The target is a SnoaL-like domain-containing protein from Enterobacteriaceae, possibly just one domain of it: MRIITSLLDPAENSAQRENMACLLTGLFKGEIDPAEVFTADYQQFTDGHELDYQGFVQHLNHVRAQIREIAFTVEEISCQNHLLADRHIVTVTYPEGHQAVLEVYMFAALREGKIWRIHEVTRALSGNASDRALAHATQ

The starting design is an 80-residue minibinder: QFISYKFLMFFLKHVMKFAKREGVPIDEEKVAEITKKAKEVENSNLSEEEKDEEFEKLLQEALALQKKVYEALREKEAAQ

The predicted pose of the binder on its target:
């Protein structure tokens, strides 16, 4: 039994949303090891940009270095078998205090209880025009 | 290792924070028990595979605790 399926399979939808938000928060804050969640051959496709596993780890490190605070709210989630879909809101607070709010639509393919592939698109709800690039930046 | 001490404790903290936020009780003795067992496993001479198995059992206990928290929340909502 793996982290993703353990958190989602037994839970009602409201608990699934809270658990997914917890997972995302832990990843971006460095509290969760990505190797526990993602396969070694993981790839993501965000707004036409590709990252492999190591690129994703660099992305997590970059976001952590650039922001003061990050918060996730999962608005909708559905999980069945080997497919997970969510719509979540990311609120980022920069060191100087301004905020960016992004909406993310995400489809994840699961393999052996880990995330194998993500396809996602993002939309800026508020903040500066450059804030959307944070969704896939690695440097 | 699929389940780590760090993840288990992070998840348990999440469940406790949720219960506090929603104003519902959580079984504090069970939280303390899971925490104690997790520390014992982490500090043990068990192999990585054996630790992973023990942490997985403890994660299932934490998930059962979360289920009870949600049951309490639904009872509170029904009483209002």
């Amino acid at each position: 039994m793996r982290i993703i399926t353990s958190l989602l399979d037994p839970a009602e939808n409201s608990a699934q949303r809270e658990n997914m938000a917890c997972l995302l928060t832990g990843l971006f804050k460095g509290e969760i090891d990505p190797a526990e969640v993602f396969t070694a051959d993981y790839q993501q496709f965000t707004d036409g940009h590709e990252l492999d596993y190591q690129g994703f780890v660099q992305h997590l490190n970059h976001v952590r270095a650039q922001i003061r605070e990050i918060a996730f709210t999962v608005e909708e989630i559905s999980c069945q078998n080997h497919l997970l879909a969510d719509r979540h809101i990311v609120t980022v607070t920069y060191p100087e205090g301004h905020q960016a709010v992004l909406e993310v639509y995400m489809f994840a393919a699961l393999r052996e209880g880990k995330i194998w592939r993500i396809h996602e698109v993002t939309r800026a709800l508020s903040g500066n025009a450059s804030d959307r690039a944070l969704a896939h930046a690695t440097q | 290792q699929f389940i780590s001490y760090k993840f288990l404790m992070f998840f348990l903290k999440h469940v406790m924070k949720f219960a506090k936020r929603e104003g519902v009780p959580i079984d504090e003795e069970k939280v303390a028990e899971i925490t104690k067992k997790a520390k014992e496993v982490e500090n043990s001479n068990l192999s990585e595979e054996e630790k992973d198995e023990e942490f997985e059992k403890l994660l299932q206990e934490a998930l059962a605790l979360q289920k009870k928290v949600y049951e309490a929340l639904r009872e509170k909502e029904a009483a209002q």

The site lies near the target's N-terminus. Its helices offer nonpolar side chains such as I3, L7, C22 and L23, along with polar N19 and acidic E18 and E36. Its loops add M1 and the acidic E12, E31 and D33. The binder meets this surface with its N-terminal loop, helix 1 and helix 3. All structures and binding effects described here are computed, not measured. Each mutant is made from, and compared with, the best design so far, called the working design.

L63E puts a carboxylate on helix 3, where leucine rests against target S6. This mutant is predicted to bind far less tightly than the working design. It cannot be placed on the target with confidence, so there are no new contacts to read. A plausible cause is the cost of stripping water from a charge that has no partner. Leucine stays.

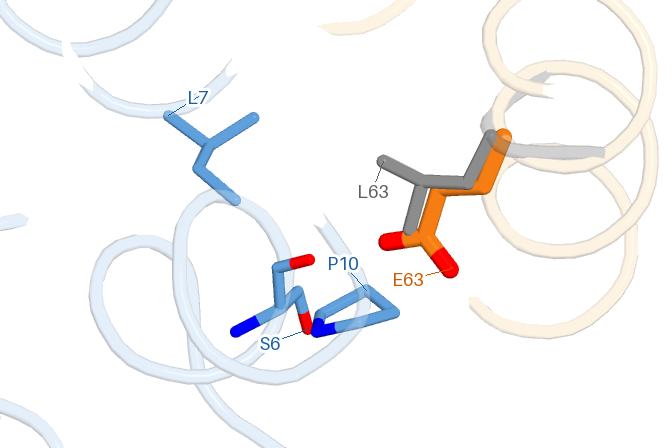
L63E, laid onto the earlier design's pose, with the old side chain gray, the new one orange and target S6, L7 and P10 blue. These views use one predicted model apiece and draw its polar contacts as dashes; the text counts only contacts that most of the models share.

F10R replaces a helix 1 phenylalanine that lies against target C22, G26 and E31. After this change, the predicted affinity is much higher. Arginine forms a salt bridge with target E31 and runs along C22, T25 and K29. The binder's loop also adjusts, with its S4 gaining a backbone hydrogen bond to target E31. Pairing a charge while still covering the helix surface probably outweighs repulsion from target K29. F10R enters the working design.

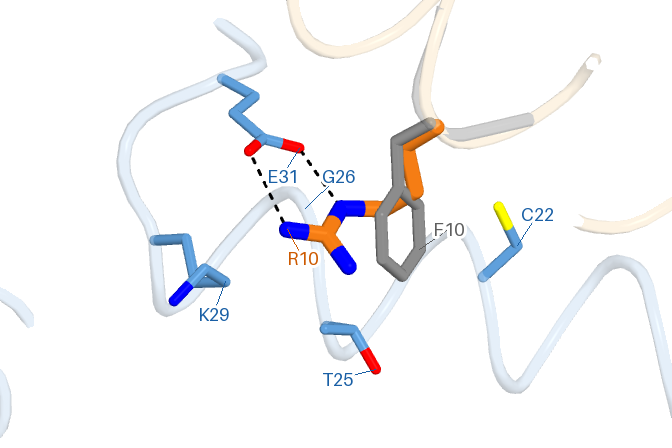
F10R beside target C22, T25, G26, K29 and E31, with the old binder laid onto the new pose.

Q60M exchanges a helix 3 glutamine that touches target M1 for a nonpolar side chain. In the model, the mutant looks like neither a better nor a worse binder. Methionine touches the same residue, while binder I3 and L59 lose contact with it. The amide seems dispensable, but extra nonpolar character brings no net gain. Q60 is kept.

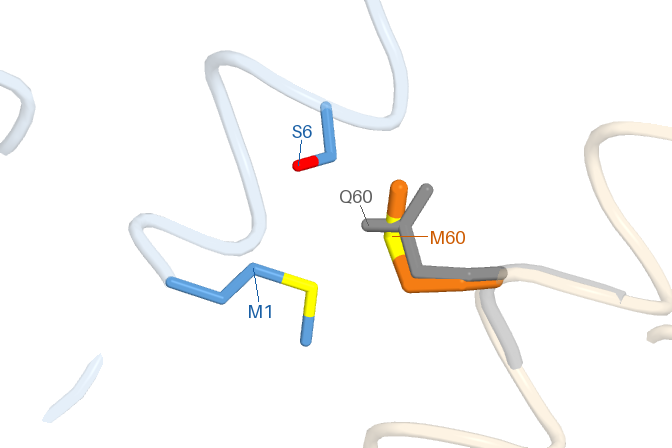
Q60M with target M1 and S6.

L59T shortens a helix 3 side chain that contacts target M1 and I3. Introduced into the binder, it severely compromises the computed affinity. Threonine still reaches target M1 but not I3; binder I3 loses both of those residues, and binder F7 loses target L23. Leucine probably supports a nonpolar cluster that a small, polar, β-branched residue cannot hold together. The change is dropped.

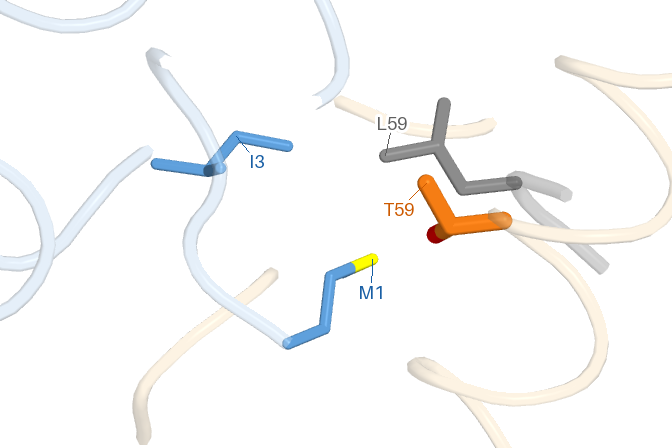
L59T with target M1 and I3.

H14N alters a helix 1 histidine that lies against target E18 and hydrogen-bonds to its side chain and backbone. The mutant is predicted to bind more tightly than the working design. Asparagine gives up those bonds and only grazes target C22, while binder E56 regains a hydrogen bond to the backbone of target M1. These contacts do not clearly explain the gain, though they show that a modelled hydrogen bond need not be worth preserving. The working design is now F10R/H14N.

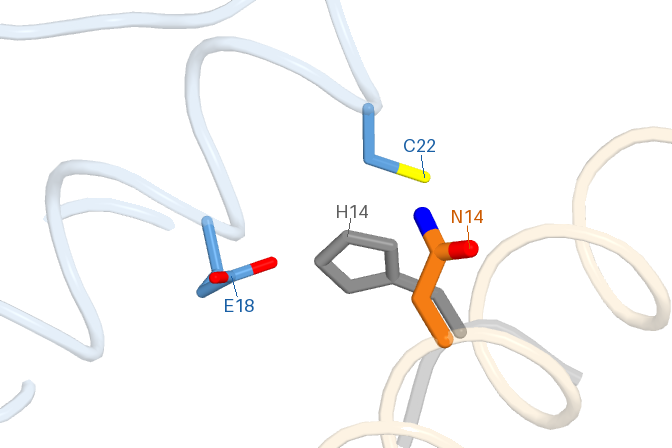
H14N with target E18 and C22.

Y70E replaces a helix 3 tyrosine that covers target E12, S14 and A15 and hydrogen-bonds to the A15 backbone. After Y70E, the expected affinity is much lower. Glutamate hydrogen-bonds to the backbone of target A11 and E12 but leaves S14 and A15. The new bonds apparently cannot repay the loss of the broad ring and the placement of a negative charge beside target E12. Tyrosine stays.

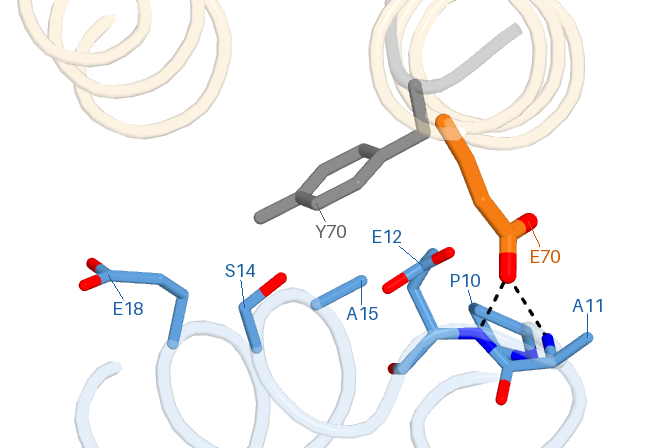
Y70E with target residues including A11, E12, S14 and A15.

E56P puts proline into helix 3, where glutamate touches target M1 and hydrogen-bonds to its backbone. The mutant is modelled as no better and no worse a binder. Proline keeps the touch without the bond, and binder Q1 gains a backbone hydrogen bond to target D33. Either the lost bond is worth little or the new one offsets it. E56 is retained.

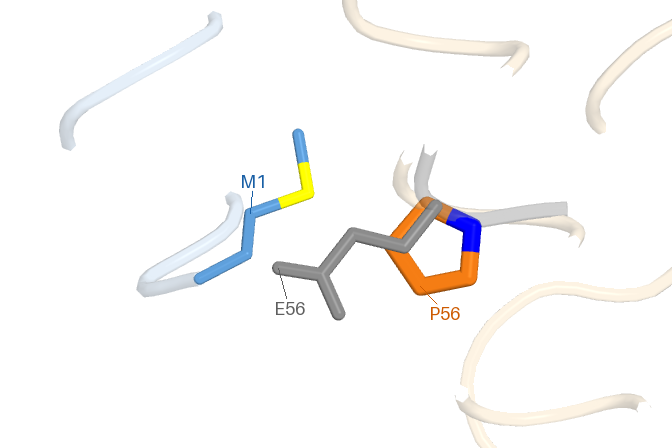
E56P with target M1.

F18L removes a helix 1 ring that leans on target E18. With leucine in place, the predicted affinity is conserved. The new side chain has no lasting contact with the target, and small contacts elsewhere are both gained and lost. A phenyl ring against a glutamate probably contributes little to begin with. The working design keeps F18.

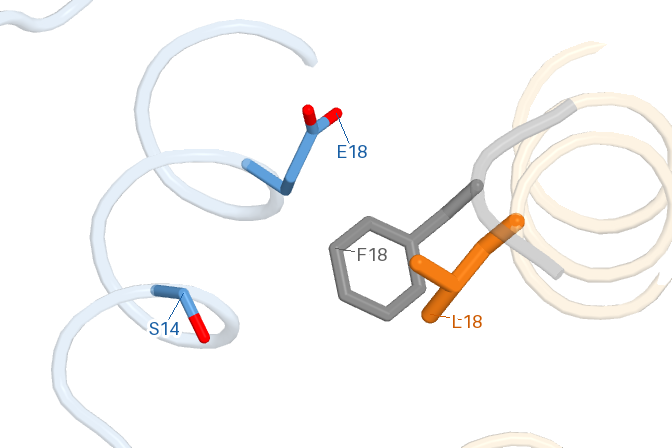
F18L with target S14 and E18.

K6Y swaps a helix 1 lysine resting against target E31 for an aromatic residue. This mutant is expected to bind about as tightly as the working design. Tyrosine rests against the same glutamate. The lysine forms no salt bridge there, which may be why its charge can go without cost. The change is not carried forward.

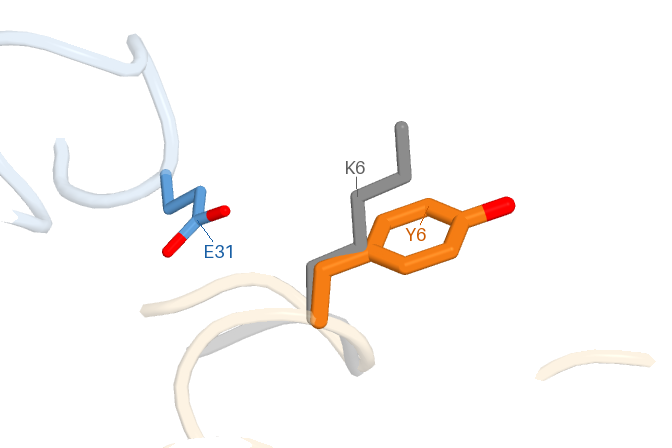
K6Y with target E31.

R10H replaces the helix 1 arginine that pairs with target E31 and lies along C22, T25 and K29. After this change, the computed affinity is lower. Histidine touches and hydrogen-bonds to target E31 but loses the other contacts. Being shorter and mostly neutral, it probably supplies neither the reach nor the charge of arginine. R10 stays.

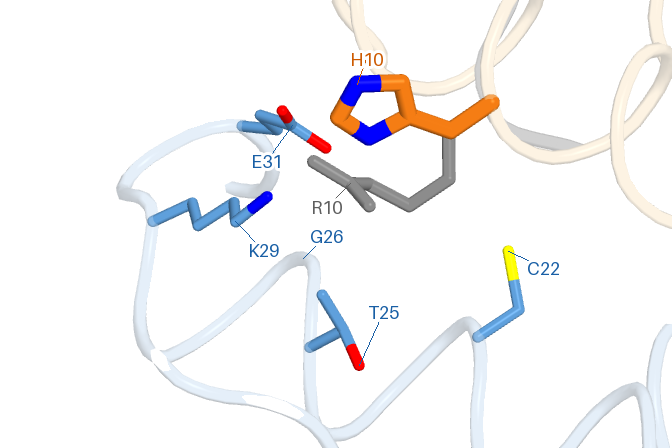
R10H with target C22, T25, G26, K29 and E31.

F7I changes a helix 1 phenylalanine nestled among target I3, C22, L23, G26, E31 and I32. In the prediction, the mutant looks like a worse binder. Isoleucine only brushes target C22, G26 and E31, and binder S4 loses its backbone hydrogen bond to E31. Target G26, having no side chain, likely leaves a hollow that the ring fills and the shorter isoleucine cannot. Being nonpolar is not enough here, and F7 is kept.

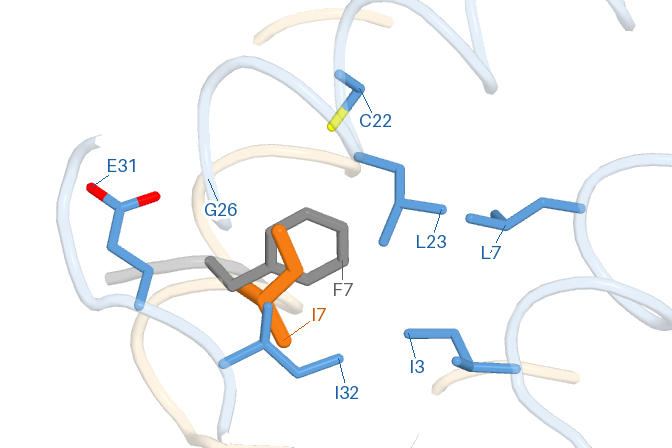
F7I with target I3, L7, C22, L23, G26, E31 and I32.

R10K trades one positive residue for another where arginine bridges to target E31 and contacts C22, T25 and K29. Introduced into the binder, it sharply reduces the predicted affinity. Lysine keeps the salt bridge and remains near the like charge of target K29, but no longer lies along the target helix. Binder F7 also loses target L23, G26 and E31. Charge alone seems insufficient: the longer arginine, with its flat guanidinium group, may help seat this whole region. The change is rejected.

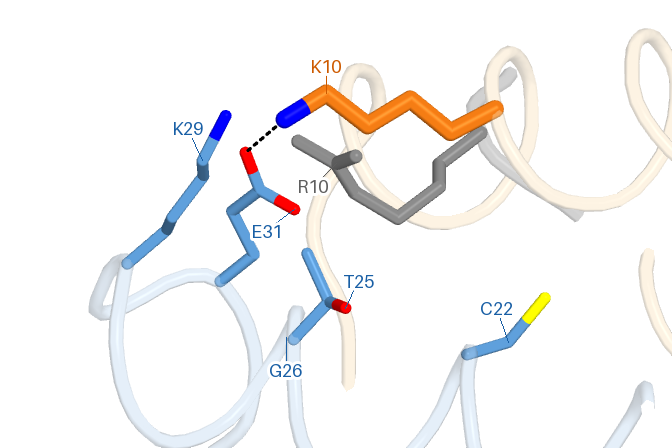
R10K with target C22, T25, G26, K29 and E31.

R74L replaces a helix 3 arginine that forms a salt bridge with target E12. The mutant is predicted to bind far less tightly than the working design. Leucine finds no stable partner on the target, and binder F7 loses target L23. The charge pair probably anchors this end of the helix, a job that a shorter, neutral side chain cannot do. R74 remains.

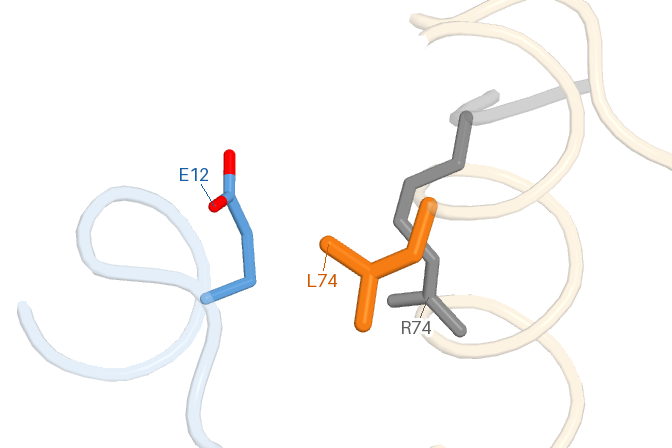
R74L with target E12.

L59M places a flexible nonpolar residue on helix 3, where leucine currently touches target I3. After L59M, the modelled affinity is about the same. Methionine contacts target M1 and I3, although binder F7 loses the latter. Set beside the threonine result, this suggests that the position needs nonpolar bulk and reach more than one exact shape. Leucine is kept.

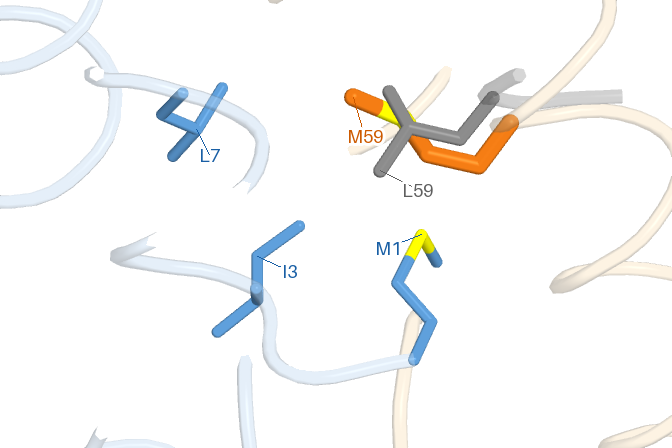
L59M with target M1, I3 and L7.

F2S alters the binder's N-terminal loop, where phenylalanine touches target E36 and shares a backbone hydrogen bond with D33. The mutant looks, by computation, like an equally good binder. Serine keeps both interactions and adds a hydrogen bond to target E36. The backbone pairing apparently needs no ring, and the new bond may make up for the lost surface. The working design is unchanged.

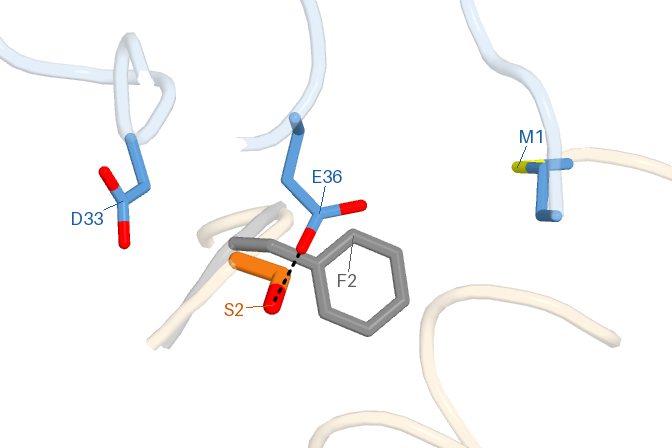
F2S with target M1, D33 and E36.

R10M removes the charge from the helix 1 position that pairs with target E31 and contacts C22, T25 and K29. With methionine there, the expected affinity is compromised. It still lies against target C22 and T25 but cannot form the salt bridge. Lysine offers the charge and methionine the surface contact, so arginine's advantage probably lies in providing both. R10 is retained.

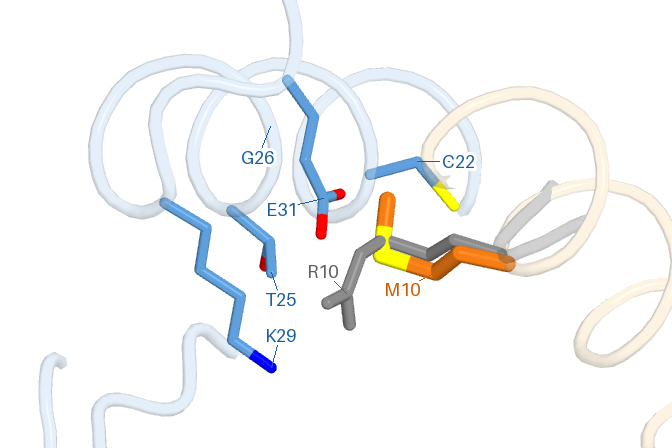
R10M with target C22, T25, G26, K29 and E31.

F2K puts a positive charge in the loop, in place of the phenylalanine that touches target E36 and pairs with the D33 backbone. This mutant is predicted to bind more tightly than the working design. Lysine makes the same contacts, so these alone do not explain the gain. No salt bridge appears, but longer-range attraction to target D33 and E36 is plausible and would fit the lack of gain with neutral serine. F2K joins the working design.

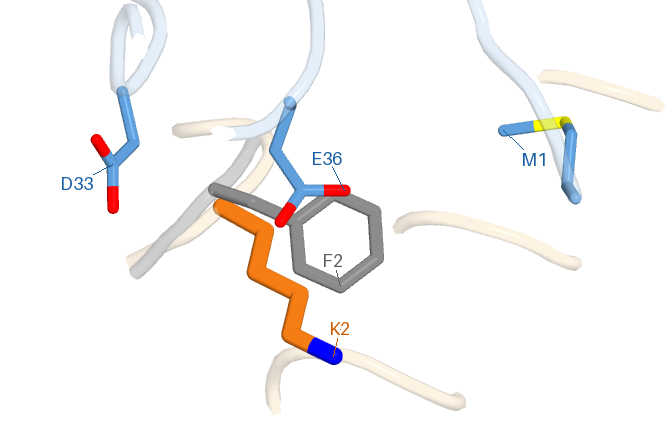
F2K with target M1, D33 and E36.

Q66M replaces a helix 3 glutamine that hydrogen-bonds to target N19. After this change, the predicted affinity is much lower. The binder shifts on the target, and methionine meets target Y105 and F107 instead. Binder F7 loses target L23, and binder F18 loses target E18. The directional bond between the two amides probably helps set the binder's position, and methionine cannot reproduce it. Q66 stays.

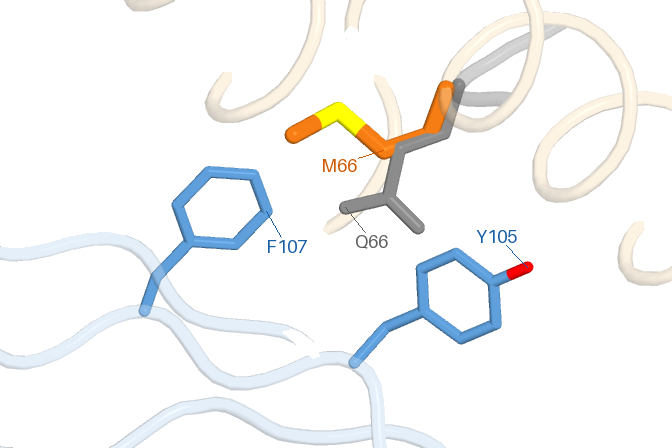
Q66M beside target Y105 and F107, with the old binder laid onto the new pose.

The best design overall is F2K/F10R/H14N, which has a confidently modelled interface and is predicted to bind far better than the starting design: QKISYKFLMRFLKNVMKFAKREGVPIDEEKVAEITKKAKEVENSNLSEEEKDEEFEKLLQEALALQKKVYEALREKEAAQ

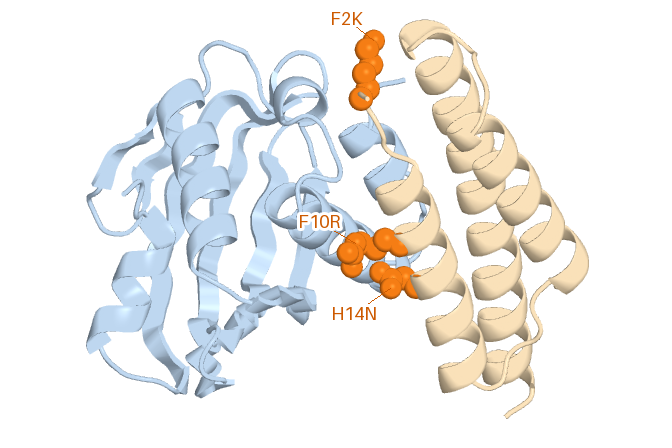
The final complex, with the target pale blue, the binder pale orange and the changed side chains K2, R10 and N14 as orange spheres.

Against this target, the predictions favor a well-filled nonpolar center held in place by specific polar contacts. In the center, binder position 7 does better with a phenyl ring than with isoleucine, and position 59 needs a sizeable nonpolar residue, leucine or methionine, against target M1 and I3. Position 10 favors arginine, which both pairs with target E31 and covers C22 and T25. Along helix 3, the models favor leucine at 63, glutamine at 66 for target N19, tyrosine at 70 over target E12, S14 and A15, and arginine at 74 for target E12. Lysine at binder position 2 and asparagine at 14 also help, for less certain reasons, while positions 6, 18, 56 and 60 tolerate the substitutions tried.

The predictions argue against glutamate at binder positions 63 and 70, against smaller side chains at 7 and 59, and against nonpolar replacements for the polar anchors at 10, 66 and 74. They also warn against treating lysine as a stand-in for arginine at position 10, where shape appears to matter along with charge.